Reading an Antibody Interface, One Question at a Time

How does an antibody hold a surface that is greasy in one place and charged in the next? That is the problem posed here by a Gcp-like domain-containing protein from Candidatus Levybacteria. Its site combines helices and loops. Leucines and alanines offer nonpolar surface, while Arg51 and Lys48 carry positive charge close to the negative Asp44, Glu56 and Asp58. A binder has to fill the first kind of surface and match charges on the second. All structures and binding effects described here are computed estimates, not measurements, and only experiments could confirm them.

The target sequence is: MVRLTIDTTDSAQVMVGLCIDEKEDKIVQDVERGNSQKVLLLIDTLLKQNRLHPTEIDEVEVNSGPGSFTGIKVGVSLANALGFALNVPVNGGISAKPKYE

The starting antibody, heavy and light variable domains, is: VH: EVQLQESGPSLVKPSQTLSLTCSVTGDSVSSAPRSWIRKFPGNKLEYMGYIRKDGKTNYHPSLKSRISITRDTSKNQYYLQLNSVTTEDTATYYCASLIDIVWGAGTTVTVSS VL: DIVLTQSPATLSVTPGDSVSLSCRASQSVMLQLHWYQQKSHESPRLLIKYITERDSGIPSRFSGSGSGTDFTLSINSVETEDFGMYFCQQALSKTITFGGGTKLEIK

Folding the sequences together gives this model.
Amino acid sequence: MVRLTIDTTDSAQVMVGLCIDEKEDKIVQDVERGNSQKVLLLIDTLLKQNRLHPTEIDEVEVNSGPGSFTGIKVGVSLANALGFALNVPVNGGISAKPKYE
Amino acid sequence: EVQLQESGPSLVKPSQTLSLTCSVTGDSVSSAPRSWIRKFPGNKLEYMGYIRKDGKTNYHPSLKSRISITRDTSKNQYYLQLNSVTTEDTATYYCASLIDIVWGAGTTVTVSS
Amino acid sequence: DIVLTQSPATLSVTPGDSVSLSCRASQSVMLQLHWYQQKSHESPRLLIKYITERDSGIPSRFSGSGSGTDFTLSINSVETEDFGMYFCQQALSKTITFGGGTKLEIK
């Protein structure tokens, strides 16, 4: 079981995480604004550190808010795109919905 | 540095099973996903499938009925079996570690009577 | 399967020319599009990942662009070592696929 977690709700940092069965690994990066490319590159780094192929992700979880409007948009949009392409659940469903402040 | 080396027969008869070995050095075979890719005459590439770190496999749908990818951690090797080959399976076969973006040198297999 | 269609099949150029290679996907691949080079008798070499990001050690004359389903690899001022095959690859779906390739050859 490989779960990817994404949290871009904080305007000052981006967090991506992997839970592999019960073992966790994560990256928290201080940024002014995250974008899809930056978050995707962090995900790639985290997968490489754990020697996983992107298609080995079994589920995606994303913090849908509340928090930074721009940050929530980036994280939720990316998580939903990944869930669709990988054919895996996002927040236990077909997609996550943003919850703005 | 991870290095990958293919080995196996260069000629296989139609209807037989193609069996190839990938020897892995510089890394444990089970510490990353390991894959097989082939290049046909005419330079087309096909991603055949891979074995995950947890031992589960993922295969190209067109090959799913004929392909098997396995590994042996004691020998630090992983294997391709392709059953019921035809002349259309003539190709150069590569083992690859797509996380590290490392490919073996490739081995050419001809399917001919 | 996501089909990647590369065009042209062959590009004949003189060293110093600038060229663009096209890759079109049958459906969106998001940011998961990568470019490889394969020279004669060599294994494929990653050039560009995530549409635009050069891999470590790749010369700046190589660049990638595009979005959605339409992608381009550009080579500014082709050098003699650049001749060979170029492939695009999508790595988003569980059925990973390659394009048919473009051969870059000397005119």
């Amino acid at each position: 079981m490989v779960r990817l977690t994404i949290d871009t709700t904080d305007s000052a940092q981006v967090m991506v995480g992997l839970c592999i069965d019960e073992k966790e690994d994560k990256i928290v990066q201080d940024v002014e604004r995250g974008n899809s490319q930056k978050v995707l590159l962090l995900i790639d780094t985290l997968l490489k550190q754990n020697r996983l192929h992107p298609t080995e992700i079994d589920e995606v979880e994303v913090n849908s808010g509340p928090g930074s409007f721009t940050g929530i948009k980036v994280g939720v949009s990316l998580a939903n795109a990944l869930g669709f392409a990988l054919n895996v659940p996002v927040n236990g469903g077909i997609s996550a919905k943003p919850k703005y402040e | 540095e991870v290095q990958l080396q293919e080995s196996g027969p260069s000629l296989v008869k139609p209807s037989q099973t193609l069996s190839l070995t990938c020897s892995v050095t510089g890394d444990s075979v089970s510490s990353a996903p390991r894959s097989w890719i082939r290049k046909f005459p005419g330079n087309k590439l096909e991603y055949m499938g891979y074995i995950r770190k947890d031992g589960k496999t993922n295969y190209h749908p067109s090959l799913k009925s004929r392909i098997s990818i396995t590994r042996d951690t004691s020998k630090n090797q992983y294997y391709l079996q392709l059953n019921s080959v035809t002349t259309e399976d003539t190709a150069t076969y590569y083992c690859a570690s797509l996380i590290d973006i490392v490919w073996g040198a490739g081995t050419t297999v001809t399917v001919s009577s | 399967d996501i089909v990647l269609t590369q065009s042209p099949a062959t590009l004949s150029v003189t060293p110093g020319d600038s060229v663009s290679l096209s890759c079109r996907a049958s459906q969106s691949v998001m940011l998961q599009l990568h470019w490889y080079q394969q020279k004669s008798h060599e294994s494929p070499r990653l050039l560009i990942k995530y549409i635009t990001e050069r891999d470590s050690g790749i010369p700046s004359r190589f660049s990638g662009s595009g979005s959605g389903t339409d992608f381009t690899l550009s080579i500014n001022s082709v050098e003699t070592e650049d001749f060979g095959m170029y492939f695009c690859q999508q790595a988003l779906s569980k059925t990973i696929t390659f394009g048919g390739g473009t051969k870059l050859e000397i005119k």

Residues are numbered sequentially along each chain.

What happens if the second heavy-chain loop takes Arg52→Gly and Lys53→Met, while the second light-chain loop takes Tyr50→Val? This design is predicted to impair binding severely, so the starting antibody remains the running best. Heavy Arg52 had salt bridges with target Glu56 and Asp58, and the side chain of heavy Lys53 had a hydrogen bond to the backbone of target Asn50. Light Tyr50 had a hydrogen bond to target Asp44. The model gives no reliable placement for the new residues, but neither Gly nor Met can supply the lost positive charge, which probably contributes.

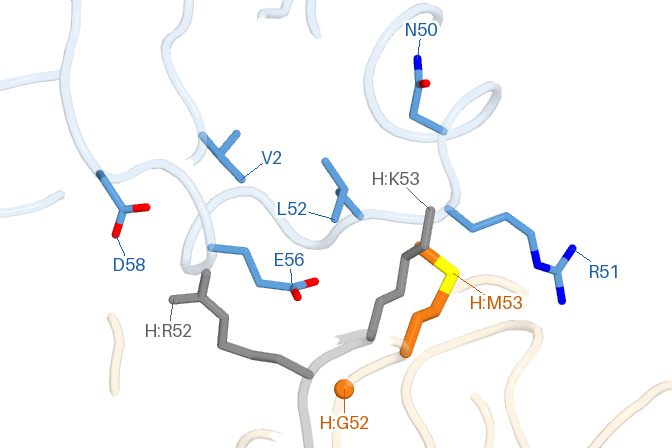
Close-up of heavy Arg52→Gly and Lys53→Met near target Asn50, Arg51, Leu52, Glu56 and Asp58, with old side chains gray, new ones orange and target residues blue. Only one of the repeated predictions is pictured each time, with dashes for its possible hydrogen bonds; the discussion ignores those that don't recur across predictions.

Next, what do heavy Arg34→Pro, in the first loop, and heavy Asp100→Ser, in the third, do together? A large predicted loss follows, and the running best is unchanged. Arg34 sat near target Arg51, like charge beside like charge, whereas Asp100 had a salt bridge with that same arginine. Serine carries no charge to replace that bridge, a likely part of the cost. Without a dependable pose, the two mutations can't be separated.

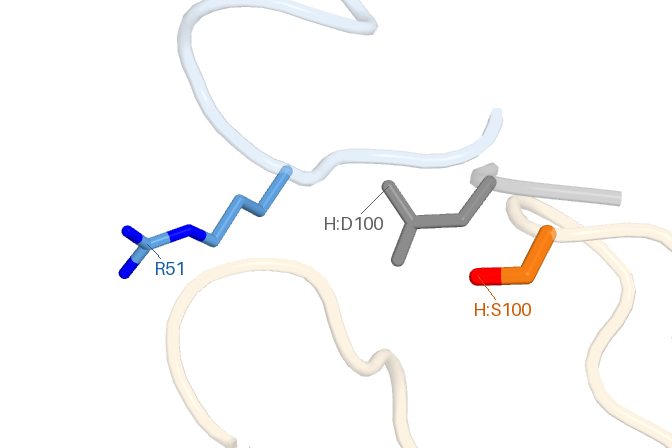
Close-up of heavy Asp100→Ser beside target Arg51.

Suppose heavy Asp100→Val is joined by two light-chain mutations, Tyr50→Phe and Ile96→Tyr. Is that better or worse? It is predicted to weaken binding greatly, and the design is dropped. The salt bridge from heavy Asp100 to target Arg51 is again at stake, and Val is uncharged. Phe lacks the hydroxyl of Tyr, so it can't renew the side-chain hydrogen bond to target Asp44. Light Ile96 had only a marginal contact with target His53. The new contacts can't be read with confidence, so the blame stays shared.

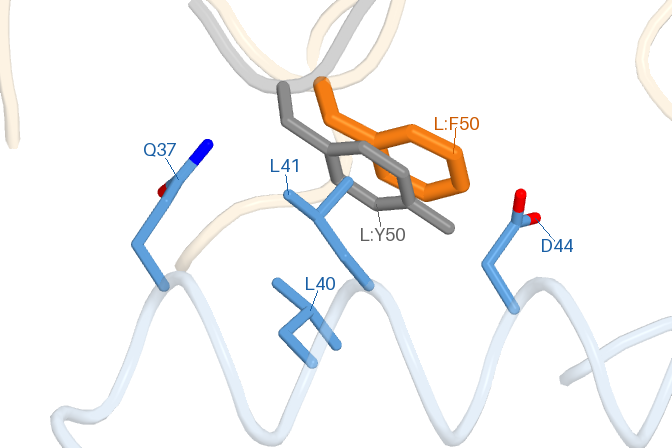
Close-up of light Tyr50→Phe, laid onto the earlier design's pose, near target Gln37, Leu40, Leu41 and Asp44.

How does the interface take heavy Ile99→Trp together with light Ser93→Ile and Lys94→His, all in third loops? Very poorly: the combination is predicted to be strongly harmful and isn't kept. Heavy Ile99 nestled against target Lys48, Arg51, Leu52 and His53. Trp is much larger and may not fit there, though no trustworthy pose shows this. Light Lys94, which lay against target Thr55, and light Ser93, which had only slight contacts, changed too.

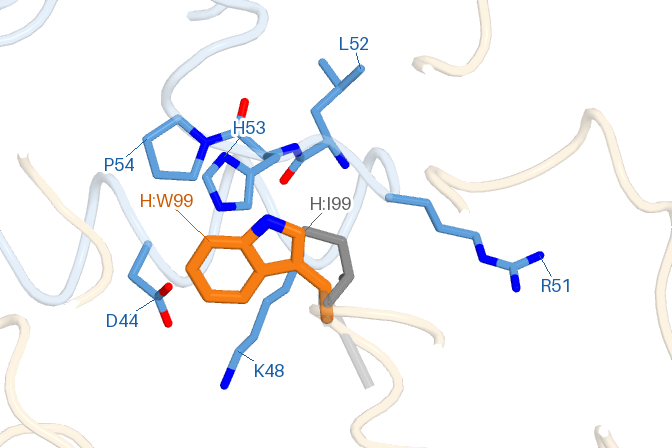
Close-up of heavy Ile99→Trp near target Lys48, Arg51, Leu52 and His53.

What if heavy Tyr50→Thr and Arg52→His are made in the second loop? This pair is predicted to diminish binding, though less drastically than the designs above, and the running best stands. Tyr50 loses its hydrogen bond to target Thr55. His52 still rests against target Glu56, but the salt bridges to Glu56 and Asp58 are gone, and neighboring heavy Lys53 no longer touches target Leu52. Losing those charge pairs plausibly matters.

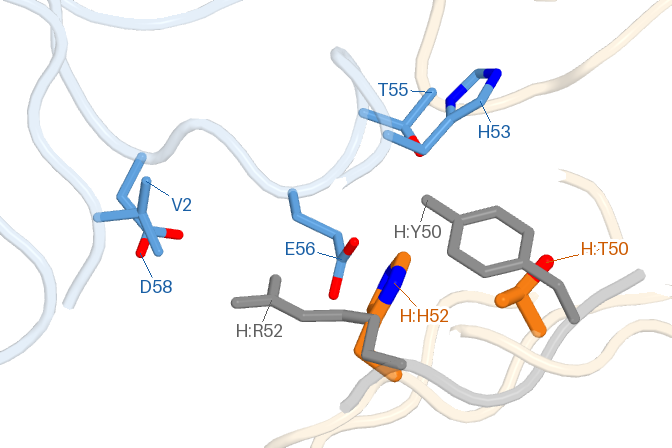
Close-up of heavy Tyr50→Thr and Arg52→His near target Thr55, Glu56 and Asp58.

Now consider heavy Leu98→Met with light Met30→Phe and Leu31→Phe in the first light-chain loop. Does the extra aromatic surface pay? The design is predicted to improve binding, and all three mutations are carried forward. Light Phe30 adds target Leu40 to its earlier contact with Ala81, and light Phe31 adds Leu41 to Gln37 and Leu40. Wider nonpolar contact is a reasonable explanation, but heavy Met98, still against target His53, may share the credit.

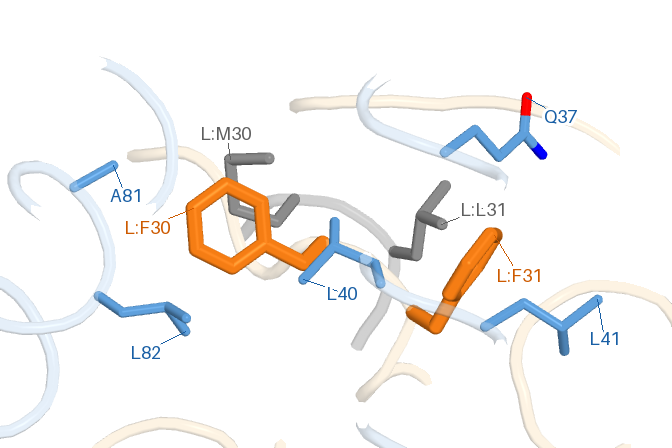
Close-up of light Met30→Phe and Leu31→Phe, with the old binder laid onto the new pose, near target Gln37, Leu40, Leu41 and Ala81.

What does one charge reversal, heavy Lys53→Asp, do? It alone brings a large predicted loss, so lysine stays. Its side chain had a hydrogen bond to the backbone of target Asn50 and lay against Leu52, while its own backbone had a hydrogen bond to target Glu56. The mutant's pose is too uncertain to read, but a negative side chain near Glu56 would be expected to meet repulsion.

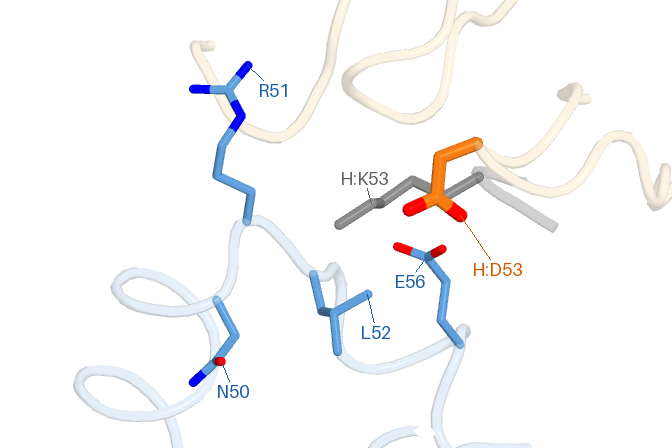
Close-up of heavy Lys53→Asp near target Asn50, Arg51, Leu52 and Glu56.

Can subtle reshaping matter, as in heavy Ile99→Val with light Leu92→Ile? Yes: the pair is predicted to strengthen binding, and both mutations join the running best. Heavy Val99 keeps the contacts with target Arg51, Leu52 and His53 despite being smaller. Light Ile92 moves from target Ala85 to Leu86. These contacts don't show which mutation helps, or why.

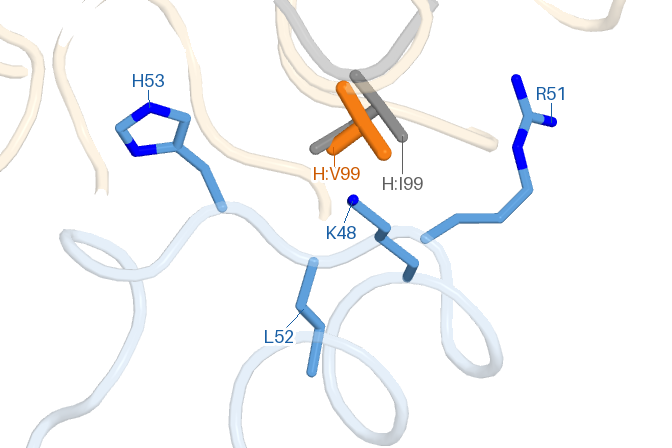
Close-up of heavy Ile99→Val near target Lys48, Arg51, Leu52 and His53.

And if that valine becomes aromatic, Val99→Tyr, alongside heavy Lys53→His and light Lys94→Asn? The predicted effect is strongly harmful, and none of the three is kept. Tyr is far bulkier than Val, so crowding against target Arg51, Leu52 and His53 is possible. Yet heavy Lys53 and light Lys94 also lose their usual side chains, and the model can't place the replacements confidently.

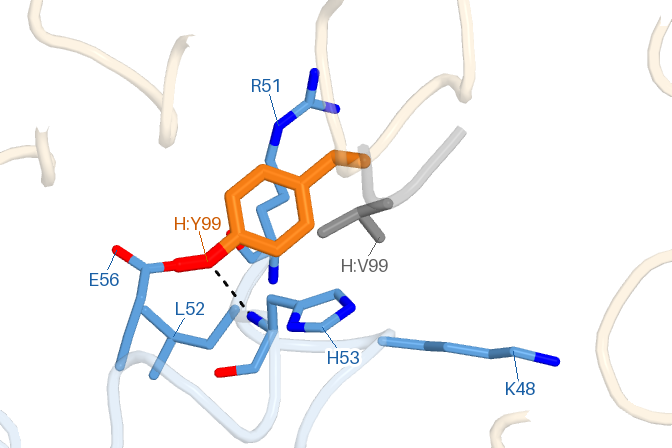
Close-up of heavy Val99→Tyr near target Lys48, Arg51, Leu52 and His53.

What does heavy Met98→Leu do by itself, returning that position to its original residue? It is predicted to weaken binding, so Met98 remains. Both side chains are nonpolar and both lie against target His53. The listed contacts therefore don't explain the difference.

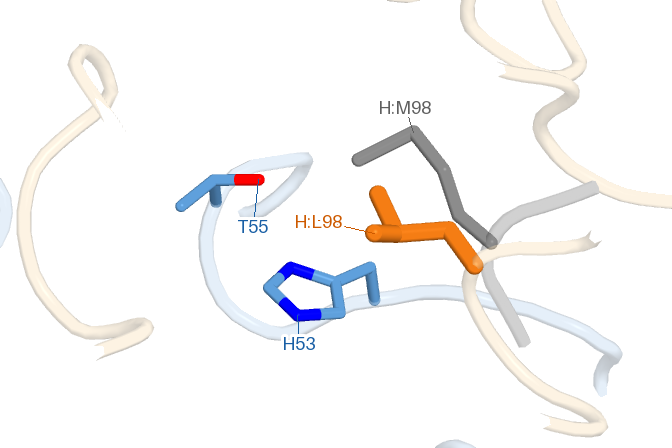
Close-up of heavy Met98→Leu near target His53 and Thr55.

What about heavy Pro33→Phe in the first loop with heavy Met98→Thr in the third? The outcome is a predicted loss, and the running best holds. Phe33 gains target His53 while keeping Glu56, but Thr98 hardly reaches His53. Elsewhere, hydrogen bonds from heavy Ser31 to target Arg51 and from heavy Tyr50 to Thr55 disappear, and heavy Arg52 exchanges a backbone partner, Glu56 for Thr55. Added ring contact evidently doesn't offset the rest.

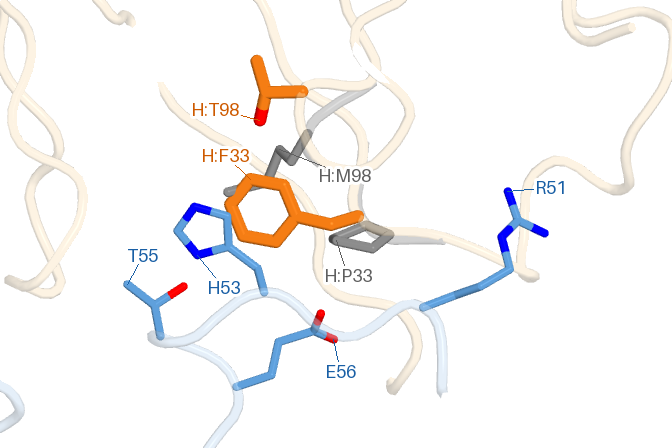
Close-up of heavy Pro33→Phe and Met98→Thr near target Arg51, His53, Thr55 and Glu56.

If position 33 shrinks instead, heavy Pro33→Ala, what then? This lone mutation is predicted to be helpful and is carried forward. Ala33 has less contact with target Glu56 than Pro33 had, so the gain doesn't come from added contact. Perhaps a smaller side chain simply sits more comfortably there.

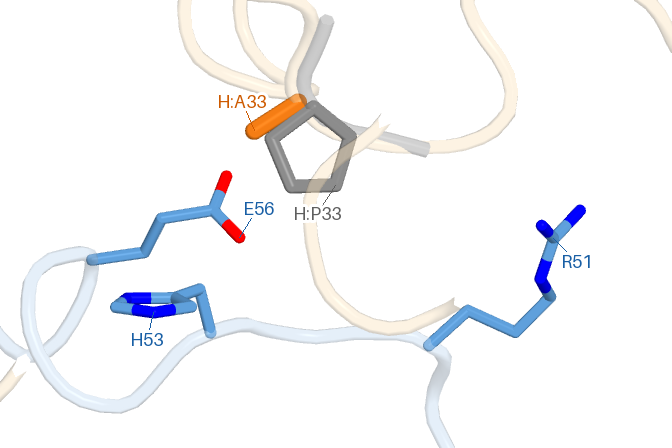
Close-up of heavy Pro33→Ala near target Arg51, His53 and Glu56.

Does light Phe30 need its ring, or will Phe30→Leu do? The swap is predicted to be harmless, with binding about the same, and Phe30 stays for now. Leu30 gives up contacts with target Leu40 and Leu78 but keeps Ala81 and Leu82. Either nonpolar side chain seems to suit this greasy patch.

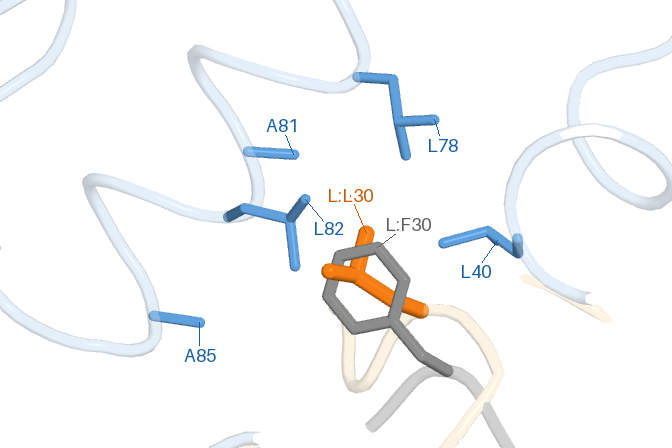
Close-up of light Phe30→Leu near target Leu40, Leu78, Ala81 and Leu82.

What follows from heavy Met98→Leu, light Phe31→Leu and light Ile92→Leu together? The trio is predicted to impair binding and is set aside. Light Leu31 keeps target Leu40 and Leu41, while light Leu92 trades Pro54 and Leu86 for Ala85. Heavy Met98→Leu was already unfavorable alone, so it may account for some of the loss; the share of the other two is unknown.

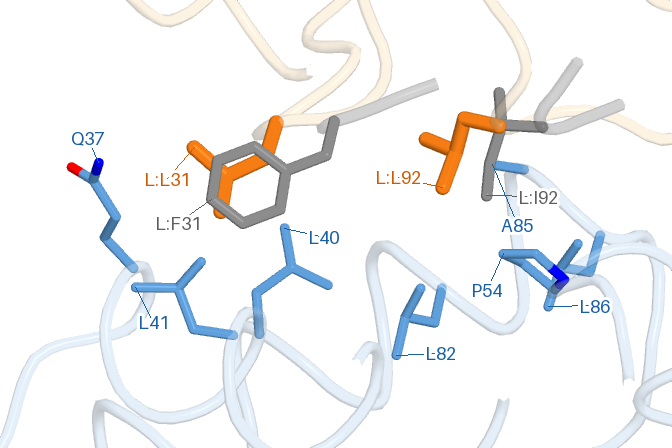
Close-up of light Phe31→Leu and Ile92→Leu near target Leu40, Leu41, Pro54, Ala85 and Leu86.

How does a broader set fare: heavy Lys53→His and Met98→Tyr with light Tyr50→Glu and Ser93→Trp? It is predicted to weaken binding greatly, and nothing is kept. There are gains: light Glu50 forms a salt bridge with target Lys48, and light Trp93 lies against Phe84 and Ala85. But Glu50 also sits near like-charged Asp44, and His53 retains only Leu52, losing the hydrogen bonds to Asn50 and Glu56. New contacts don't guarantee a better prediction.

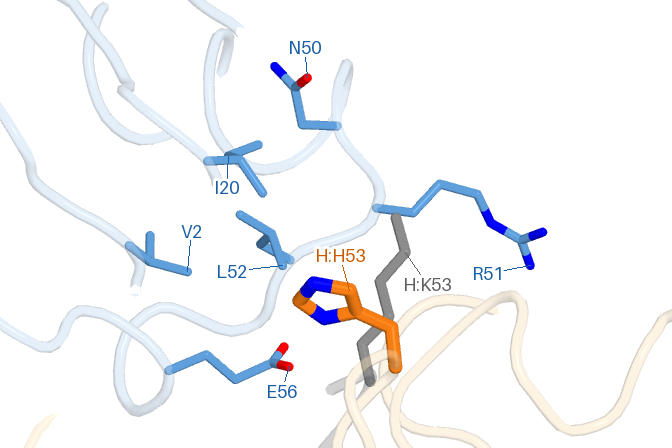
Close-up of heavy Lys53→His near target Asn50, Arg51, Leu52 and Glu56.

Finally for the light chain, what do Phe30→Leu, Phe31→Leu, Gln32→Lys and Tyr50→Asn do together? They are predicted to boost binding, and all four are carried forward. Both leucines still cover target Leu40, with Leu30 also touching Ala81 and Leu82, and Leu31 touching Leu41. Lys32 keeps Pro54 and adds a salt bridge with Asp44, a plausible source of the gain. Asn50 has little contact left, however, and no single mutation is isolated.

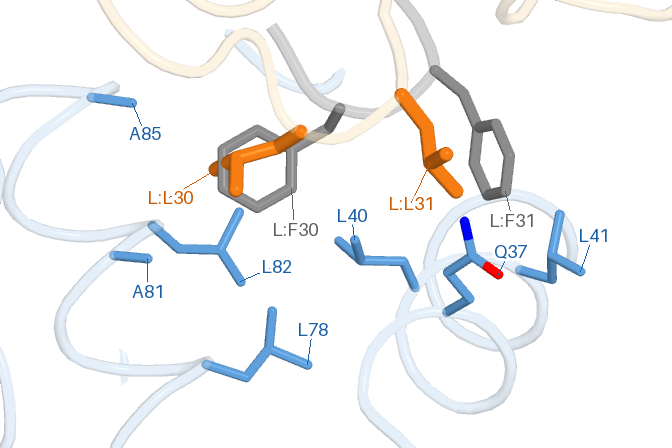
Close-up of light Phe30→Leu and Phe31→Leu near target Leu40, Leu41, Ala81 and Leu82.

That design is the overall best, with a large predicted improvement over the start. Its sequence is: VH: EVQLQESGPSLVKPSQTLSLTCSVTGDSVSSAARSWIRKFPGNKLEYMGYIRKDGKTNYHPSLKSRISITRDTSKNQYYLQLNSVTTEDTATYYCASMVDIVWGAGTTVTVSS VL: DIVLTQSPATLSVTPGDSVSLSCRASQSVLLKLHWYQQKSHESPRLLIKNITERDSGIPSRFSGSGSGTDFTLSINSVETEDFGMYFCQQAISKTITFGGGTKLEIK

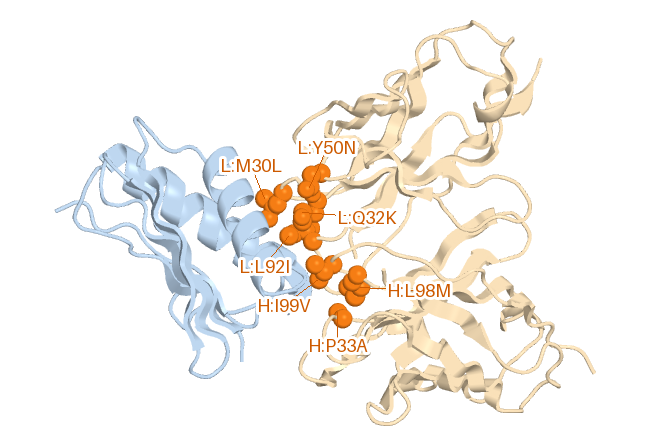
The whole final complex, target pale blue and binder pale orange, with side chains that differ from the start as orange spheres.

So what does this target want from a binder? The predictions favor keeping lysine at heavy 53, where it reaches target Asn50, Leu52 and Glu56. Asp alone is very costly there, and Met and His appear only in strongly disfavored combinations. They also favor a positive side chain at heavy 52, facing Glu56 and Asp58, though Gly and His were tested only alongside other mutations.

Against target His53, Met at heavy 98 is favored over Leu. Beside it, a compact nonpolar residue at heavy 99 looks sensible: Val belongs to a favorable pair, while Trp and Tyr fall in poor groups. At heavy 33, small Ala is favored over Pro, and bulky Phe looks doubtful.

On the light chain, positions 30 and 31 call for nonpolar side chains against target Leu40 and its neighbors, and leucine serves as well as phenylalanine at 30. Lys32 is a promising match for Asp44, with its separate effect untested. What to avoid most clearly is negative charge at heavy 53; more tentatively, large aromatics at heavy 99 and the loss of charge partners near Glu56 and Asp58.